Interface edits in a nanobody designed against a Micrococcaceae FAD-binding protein

A glutamate set among the leucines of a helix marked the site on the target, a FAD-binding domain-containing protein from Micrococcaceae. Beside it ran a loop of mixed acidic, basic and nonpolar residues.

Target sequence: MVTPALAETTTTIVIGSGFSGLAVAAELNRQGIDAIVVDSFRPSGPGSPAPNTGGISLDALSERTNILRLLEHYALRHELDIRPGTSPLQLNRLGTDAPTEHQWTVLTADGTLSAHSVVFTRGALNQLRRVLHSVGLSTSHELASVMHSLGLYLVGVGDLVVPTTHEILHQAKRAGASISARMAARNSIAVLIPA

Starting nanobody (VHH): QVQLQESGGGLVQAGGSLRLSCAASGSFFILYDFGWYRQAPGKQRELVAVITSRRTNSADSVKGRFTISRDNAKNTVYLQMDSLRPEDTAVYYCNAKRLLSPGESYWGQGTQVTVSS

Backbone model:
């Protein structure tokens, strides 16, 4: 059994370190909400794809490298809390009985992260679907409202193929507003229930 | 890409101190998080300490005794090891992980630390 070496608490865990995840984390930080960004997937399994870039042009590889450099600069400029190489192994719902307790924990190889809210991005959709299924939710047109009441958010997915940067920033702003409102409501309940 | 060279290992008496250095070659040092790992003979490699641009953290077994630090101007990461014990005897490895490319991870060749009773 691996003993967790690190245990940390934050307000929000952002699953996915692509542009959507970085944009969400930056907007949350701007709104005064602490966020930790982790990776969205853990490539595992015996049939892992071969690390072969055959058929990819040098121009395509150069453009991908330039995009990654821009994202790294963005992360540094906004002083984002990113945990490179840290992928979720397990996401559990805890502490739903008390409004002041953290509701979510993310188990990683380096330890456990706990938060009131979790933001999923495009690369974490399978994890989100599993979480929603585990709490008895099915896909429906009112799913977003139910998700937000549980502290779960999705950013970086549009109704069409690919959301624009503006759409992603708008989604991040609304997620932050919802997180803040939910935290304020929980704090009000906690004040009414003395220790 | 980055290359890592550890130095500063050696033989030391229990209760003594050592300072390990990890020199990183390359122009993008600030884009990496660094860690120190150790491996004793017959045991698995274990995390000792990590440092990012914002935080440090250490394994419980060395907390309070070992301190990780970085000097961005010198592209160097340090591990200050105080109150050394014989069970700290191991090969110590420096590791670098790139901020947004988690598969891009680099290891040094290691430096031996031996703590005599």
């Amino acid at each position: 059994m691996v003993t967790p070496a690190l245990a940390e608490t934050t307000t929000t865990i952002v699953i996915g370190s692509g542009f959507s995840g970085l944009a969400v984390a930056a907007e949350l930080n701007r709104q005064g909400i602490d966020a930790i960004v982790v990776d969205s997937f853990r490539p595992s399994g015996p049939g892992s794809p071969a690390p072969n870039t055959g058929g990819i042009s040098l121009d395509a590889l150069s453009e991908r490298t330039n995009i990654l450099r821009l994202l790294e600069h963005y992360a540094l400029r906004h002083e984002l809390d990113i945990r490179p190489g840290t992928s979720p192994l397990q996401l559990n719902r805890l502490g739903t009985d008390a409004p002041t307790e953290h509701q979510w924990t993310v188990l990683t190889a380096d330890g456990t992260l706990s938060a009131h809210s979790v933001v999923f991005t495009r690369g974490a959709l399978n994890q989100l679907r599993r979480v929603l299924h585990s709490v008895g939710l099915s896909t429906s047109h009112e799913l977003a409202s139910v998700m937000h009441s549980l502290g779960l958010y999705l950013v970086g997915v549009g109704d069409l193929v690919v959301p624009t940067t503006h759409e992603i920033l708008h989604q991040a702003k609304r997620a932050g507003a919802s997180i803040s409102a939910r935290m304020a409501a929980r704090n009000s309940i906690a004040v009414l229930i003395p220790a | 890409q980055v290359q890592l060279q550890e130095s500063g290992g050696g033989l030391v008496q229990a209760g003594g101190s050592l300072r390990l250095s990890c020199a990183a070659s390359g122009s993008f040092f600030i884009l990496y998080d660094f860690g120190w790992y150790r491996q004793a003979p017959g045991k698995q490699r274990e995390l000792v300490a990590v440092i990012t641009s914002r935080r440090t953290n250490s394994a419980d077994s060395v907390k309070g005794r070992f301190t990780i630090s970085r000097d961005n101007a010198k592209n160097t990461v340090y591990l200050q090891m105080d109150s050394l014990r014989p069970e700290d005897t191991a090969v110590y490895y420096c590791n670098a992980k790139r901020l947004l490319s988690p598969g891009e991870s680099y290891w040094g060749q290691g430096t031996q630390v031996t703590v005599s009773s």

All structures and binding outcomes were computed from models, not measured. Residues were numbered sequentially along each chain, without an antibody scheme.

Initially, the binder's CDR1 lay against the helix at target E72 and L76, CDR2 faced target E8, E79 and D81, and CDR3 spanned the helix and the loop around target I82. Each variant was compared with the template, the best design up to that point.

1. The N57W, K97G, L100E variant was predicted to be a weaker binder than the template. In the starting design, N57 (CDR2) rested on target L6, K97 (CDR3) grazed target P84, and L100 (CDR3) nestled among target L22, L71, E72 and I82. The variant could not be placed reliably. A carboxylate in a largely nonpolar pocket beside target E72 was a plausible cause, though the edits were not separated. None was kept.

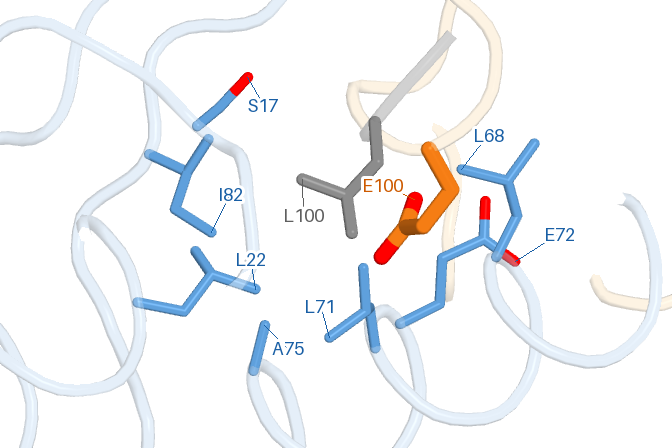
L100E overlaid on the template's pose near target L22, L71, E72 and I82, with the old side chain gray, the new one orange and target residues blue. Dashes in these pictures mark polar contacts in a single prediction; only those that persist from model to model count as bonds in the text.

2. In silico, S53P raised affinity for the target. Neither serine nor proline at this CDR2 position made a persistent target contact, so the contacts did not explain the gain. Proline restricts the backbone and may have steadied the loop. The edit entered the template.

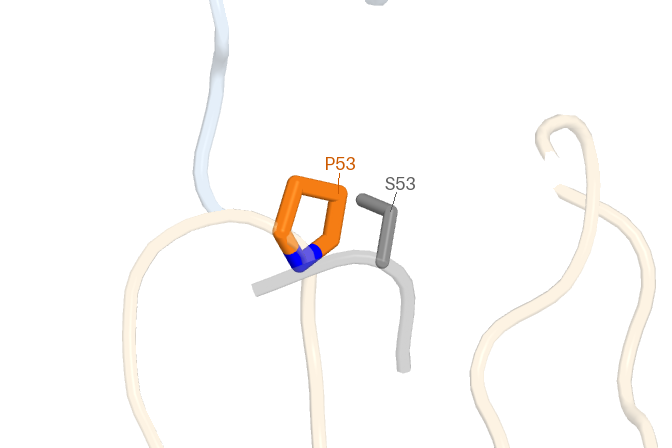
S53P, with no target residue near enough to be drawn.

3. With N57S, K97I and L99I, predicted binding fell sharply. Binder N57 had touched target L6 and E8 and hydrogen-bonded to the backbone of target A7. In CDR3, K97 had met target P84, and binder L99 had met target I82 and P84. No dependable complex emerged, and the loss could not be assigned to any one edit. The template stood.

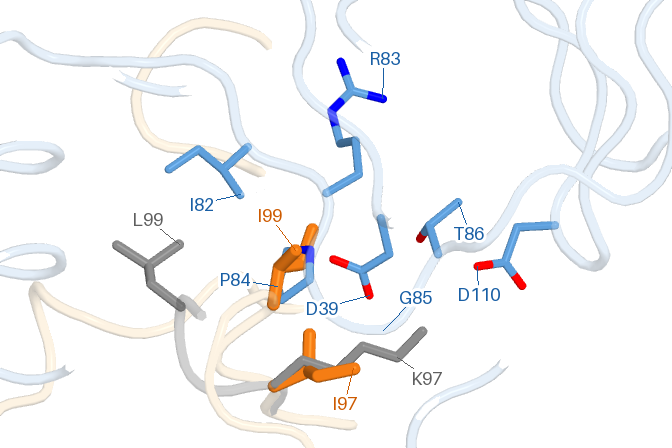
L99I and K97I overlaid on the template's pose near target I82, P84 and D110.

4. Against the template, L99I alone was predicted to give a better binder. Isoleucine kept the contact with target I82 and gave up the one with target P84. Its branch close to the backbone may have suited the shape of CDR3 while preserving nonpolar packing. The edit was carried forward.

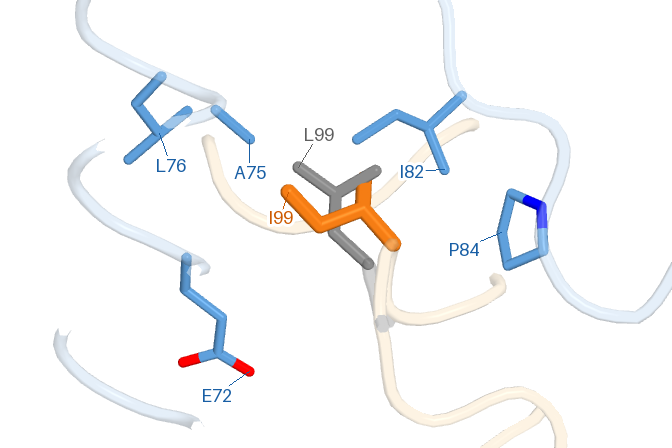
L99I beside target A75, L76, I82 and P84.

5. The V50Y, K97F, R98T variant was modelled as a much weaker binder. V50 (CDR2) had lain against target L6 and binder K97 against target P84, while R98 (CDR3) had formed a salt bridge with target E72. The variant's position was uncertain. Either the missing charge pair or the added aromatic bulk could have been responsible, and the edits were dropped.

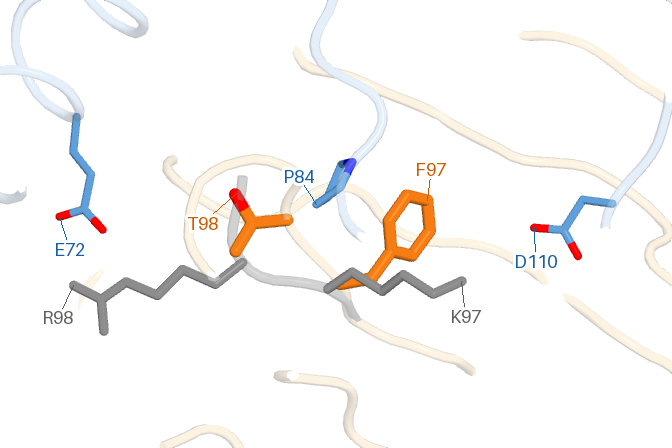
K97F and R98T overlaid on the template's pose near target E72, P84 and D110.

6. In silico, P102A left affinity about the same. This CDR3 proline had rested on target D39, whereas alanine only brushed target D39 and G85. Binder R54 gained a hydrogen bond to the backbone of target E79, and binder K97 a salt bridge with target D110. However, binder R55 lost its bridge to target E8, and binder R98 approached the like-charged target R69. These shifts may have cancelled out, and proline was retained.

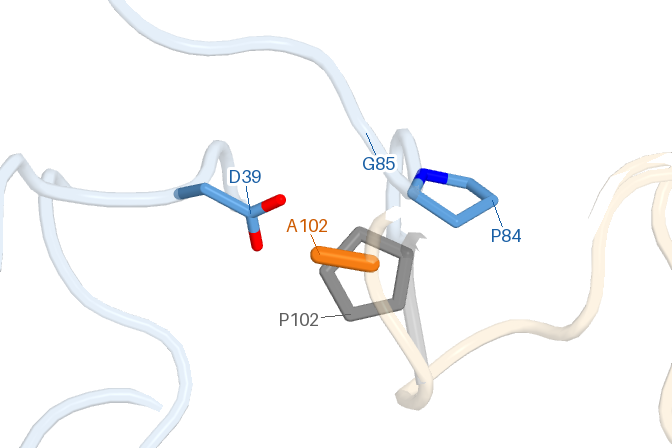
P102A beside target D39, P84 and G85.

7. With R98K, computed binding dropped steeply. Arginine had paired with target E72, and the lysine variant had no trustworthy placement despite keeping the charge. This suggested a need for arginine's longer reach or its flat guanidinium group, which can engage both oxygens of a carboxylate. The edit was discarded.

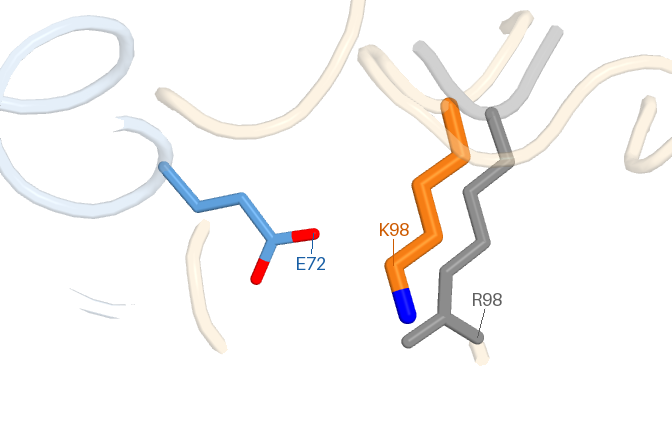
R98K beside target E72.

8. Against the template, R98Y was predicted to give a far poorer binder. Neutral tyrosine could not reproduce the salt bridge to target E72, and no clear binding mode was found. Together with the lysine result, this pointed to both charge and geometry. Arginine stayed.

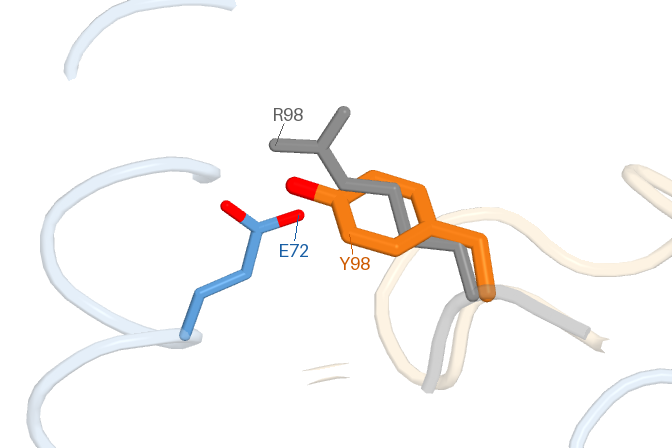
R98Y overlaid on the template's pose near target E72.

9. The R54Q variant was predicted to bind much more weakly than the template. This CDR2 arginine had lain along target E79, L80 and D81, and the variant could not be positioned with confidence. Although the template showed no salt bridge here, a long cationic side chain probably complemented the acidic loop better than neutral glutamine. The edit was not kept.

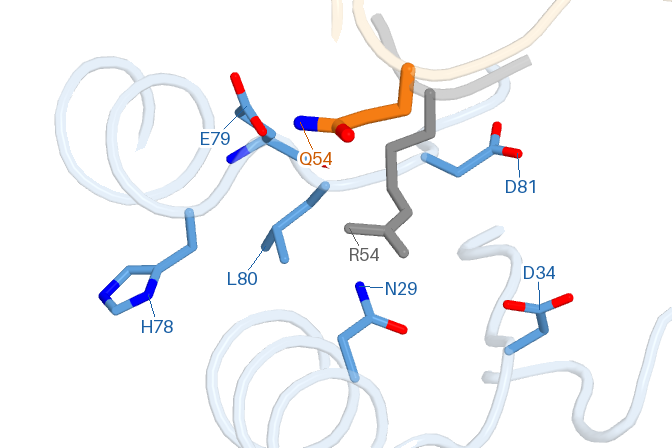
R54Q overlaid on the template's pose near target D34, E79, L80 and D81.

10. In silico, P102K lowered affinity greatly. Proline had contacted target D39, and although lysine could in principle pair with that aspartate, no reliable complex was obtained. The long side chain may have lacked room at this part of CDR3. The template was unchanged.

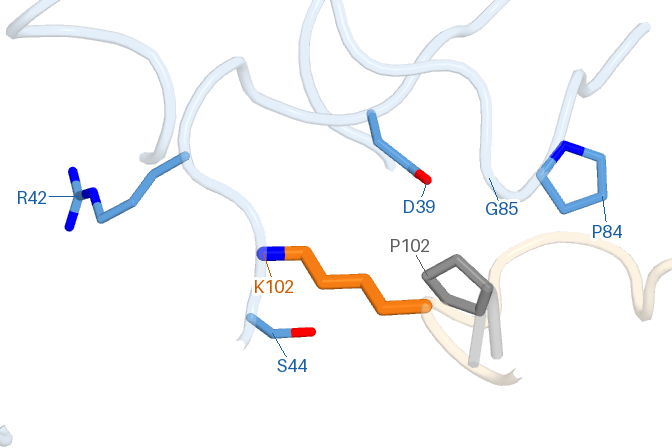
P102K overlaid on the template's pose near target D39, R42, P84 and G85.

11. With L100V, predicted binding went down by a wide margin. Leucine had filled the pocket formed by target L22, L68, L71, E72 and I82, whereas the variant's placement was unresolved. Valine is also nonpolar but is shorter, and it probably could not reach as deeply. Leucine was retained.

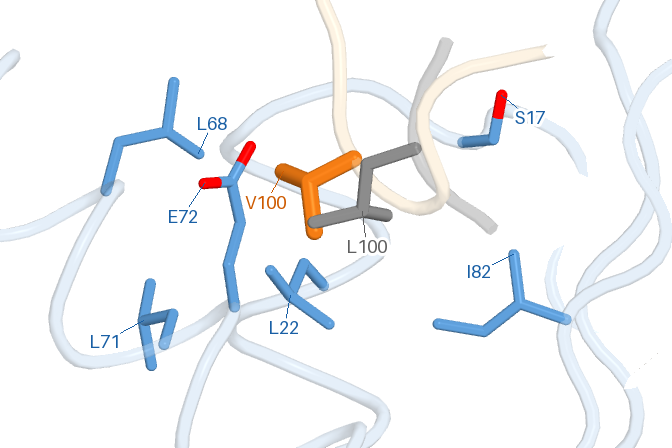
L100V among target L22, L68, L71, E72 and I82.

12. Against the template, P102I was expected to make a much poorer binder. Proline's contact with target D39 gave way to an ill-defined complex. Because alanine was tolerated while lysine and isoleucine were not, size seemed a likelier limit than charge. The edit was set aside.

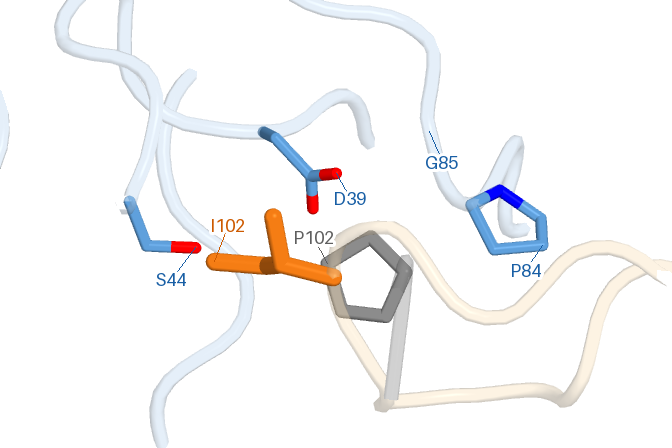
P102I overlaid on the template's pose near target D39, S44, P84 and G85.

13. The N57S variant was predicted to be a stronger binder than the template. Asparagine had touched target L6 and E8, while serine touched only the latter. A smaller polar residue may have fitted more easily against this target strand, though the contacts alone did not account for the gain. The edit joined the template.

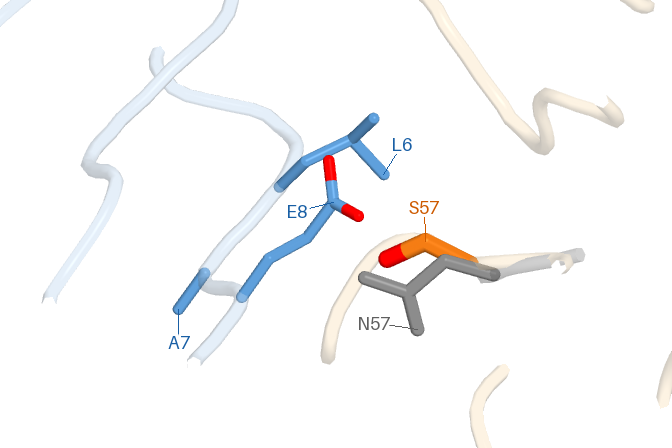
N57S beside target L6, A7 and E8.

14. In silico, L31D reduced affinity severely. This CDR1 leucine had covered target E72 and L76, and the variant had no convincing position on the target. Aspartate presumably removed nonpolar packing and brought a repelling charge close to target E72. The edit was dropped.

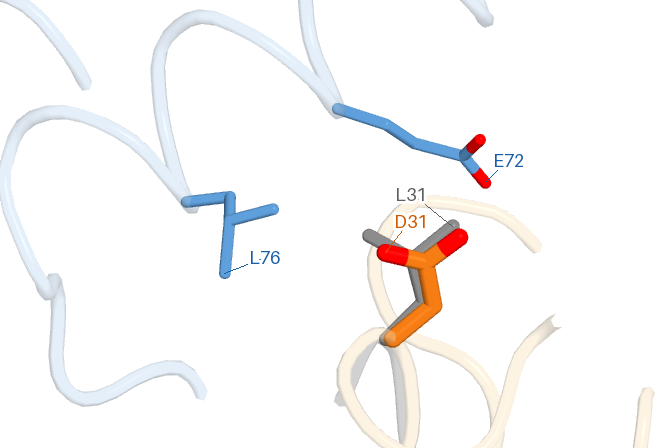
L31D overlaid on the template's pose near target E72 and L76.

15. With I30R, D33N and K97I, predicted binding went up. In CDR1, R30 preserved the contact with target L76, and binder N33 exchanged packing against target P84 for a hydrogen bond to the backbone of target I82. Unlike aspartate, asparagine has a side chain that can donate such a bond. Binder I97 still met target P84, while binder R55 lost its salt bridge with target E8. No single edit could be credited, and all were kept. The template now held every edit of variant 3, suggesting that their effects depended on context.

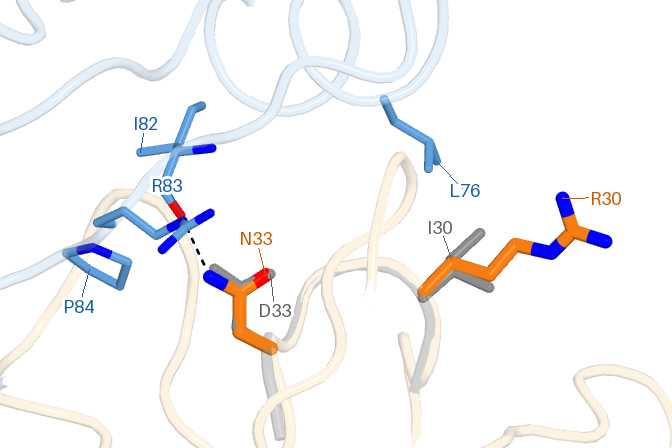
D33N and I30R beside target L76, I82, R83 and P84.

16. Against the template, S105N was predicted to leave binding essentially unchanged. Neither residue at this CDR3 position held a lasting target contact, consistent with a mild polar exchange outside the interface. Serine was retained.

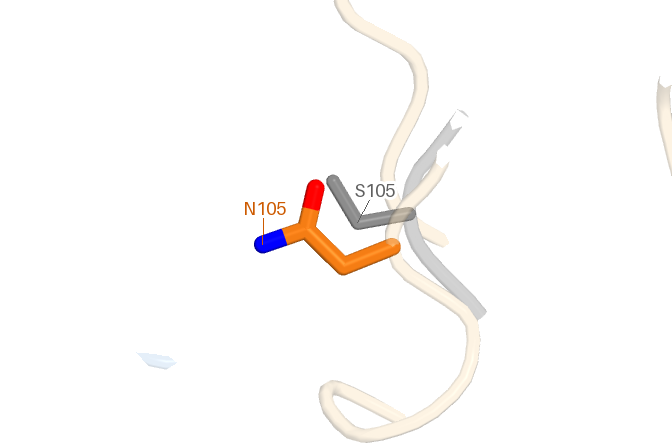
S105N, with no target residue near enough to be drawn.

The best design was variant 15, which carried I30R, D33N, S53P, N57S, K97I and L99I. It was predicted to bind far better than the starting nanobody, and its interface was modelled with confidence.

Final sequence: QVQLQESGGGLVQAGGSLRLSCAASGSFFRLYNFGWYRQAPGKQRELVAVITPRRTSSADSVKGRFTISRDNAKNTVYLQMDSLRPEDTAVYYCNAIRILSPGESYWGQGTQVTVSS

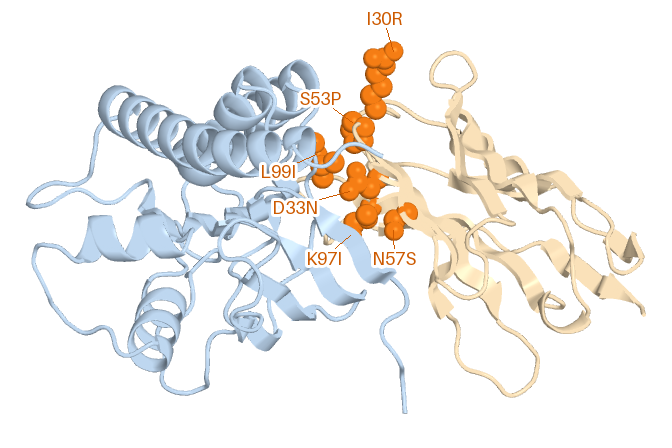
The whole final complex, with the target pale blue, the binder pale orange and side chains that differ from the start as orange spheres.

At the target helix, the predictions favored a binder with leucine at 100 to fill the nonpolar pocket, arginine at 98 to pair with target E72, and leucine at 31 against target E72 and L76. At the acidic patch they favored arginine at binder position 54. In the final model, binder R54 and R55 both formed salt bridges with target D34, and the latter also with target D81, although position 55 was never varied. Along target I82 and P84, the preferred design offered nonpolar I99 and I97 and the amide of N33, with I97 and N33 assessed only in combinations. Elsewhere in the binder, the predictions favored proline at 53, serine at 57 and a compact proline or alanine at 102. They disfavored shortening L100, replacing R98 even with lysine, exchanging R54 for neutral glutamine, placing an acid at 31 and adding bulk at 102.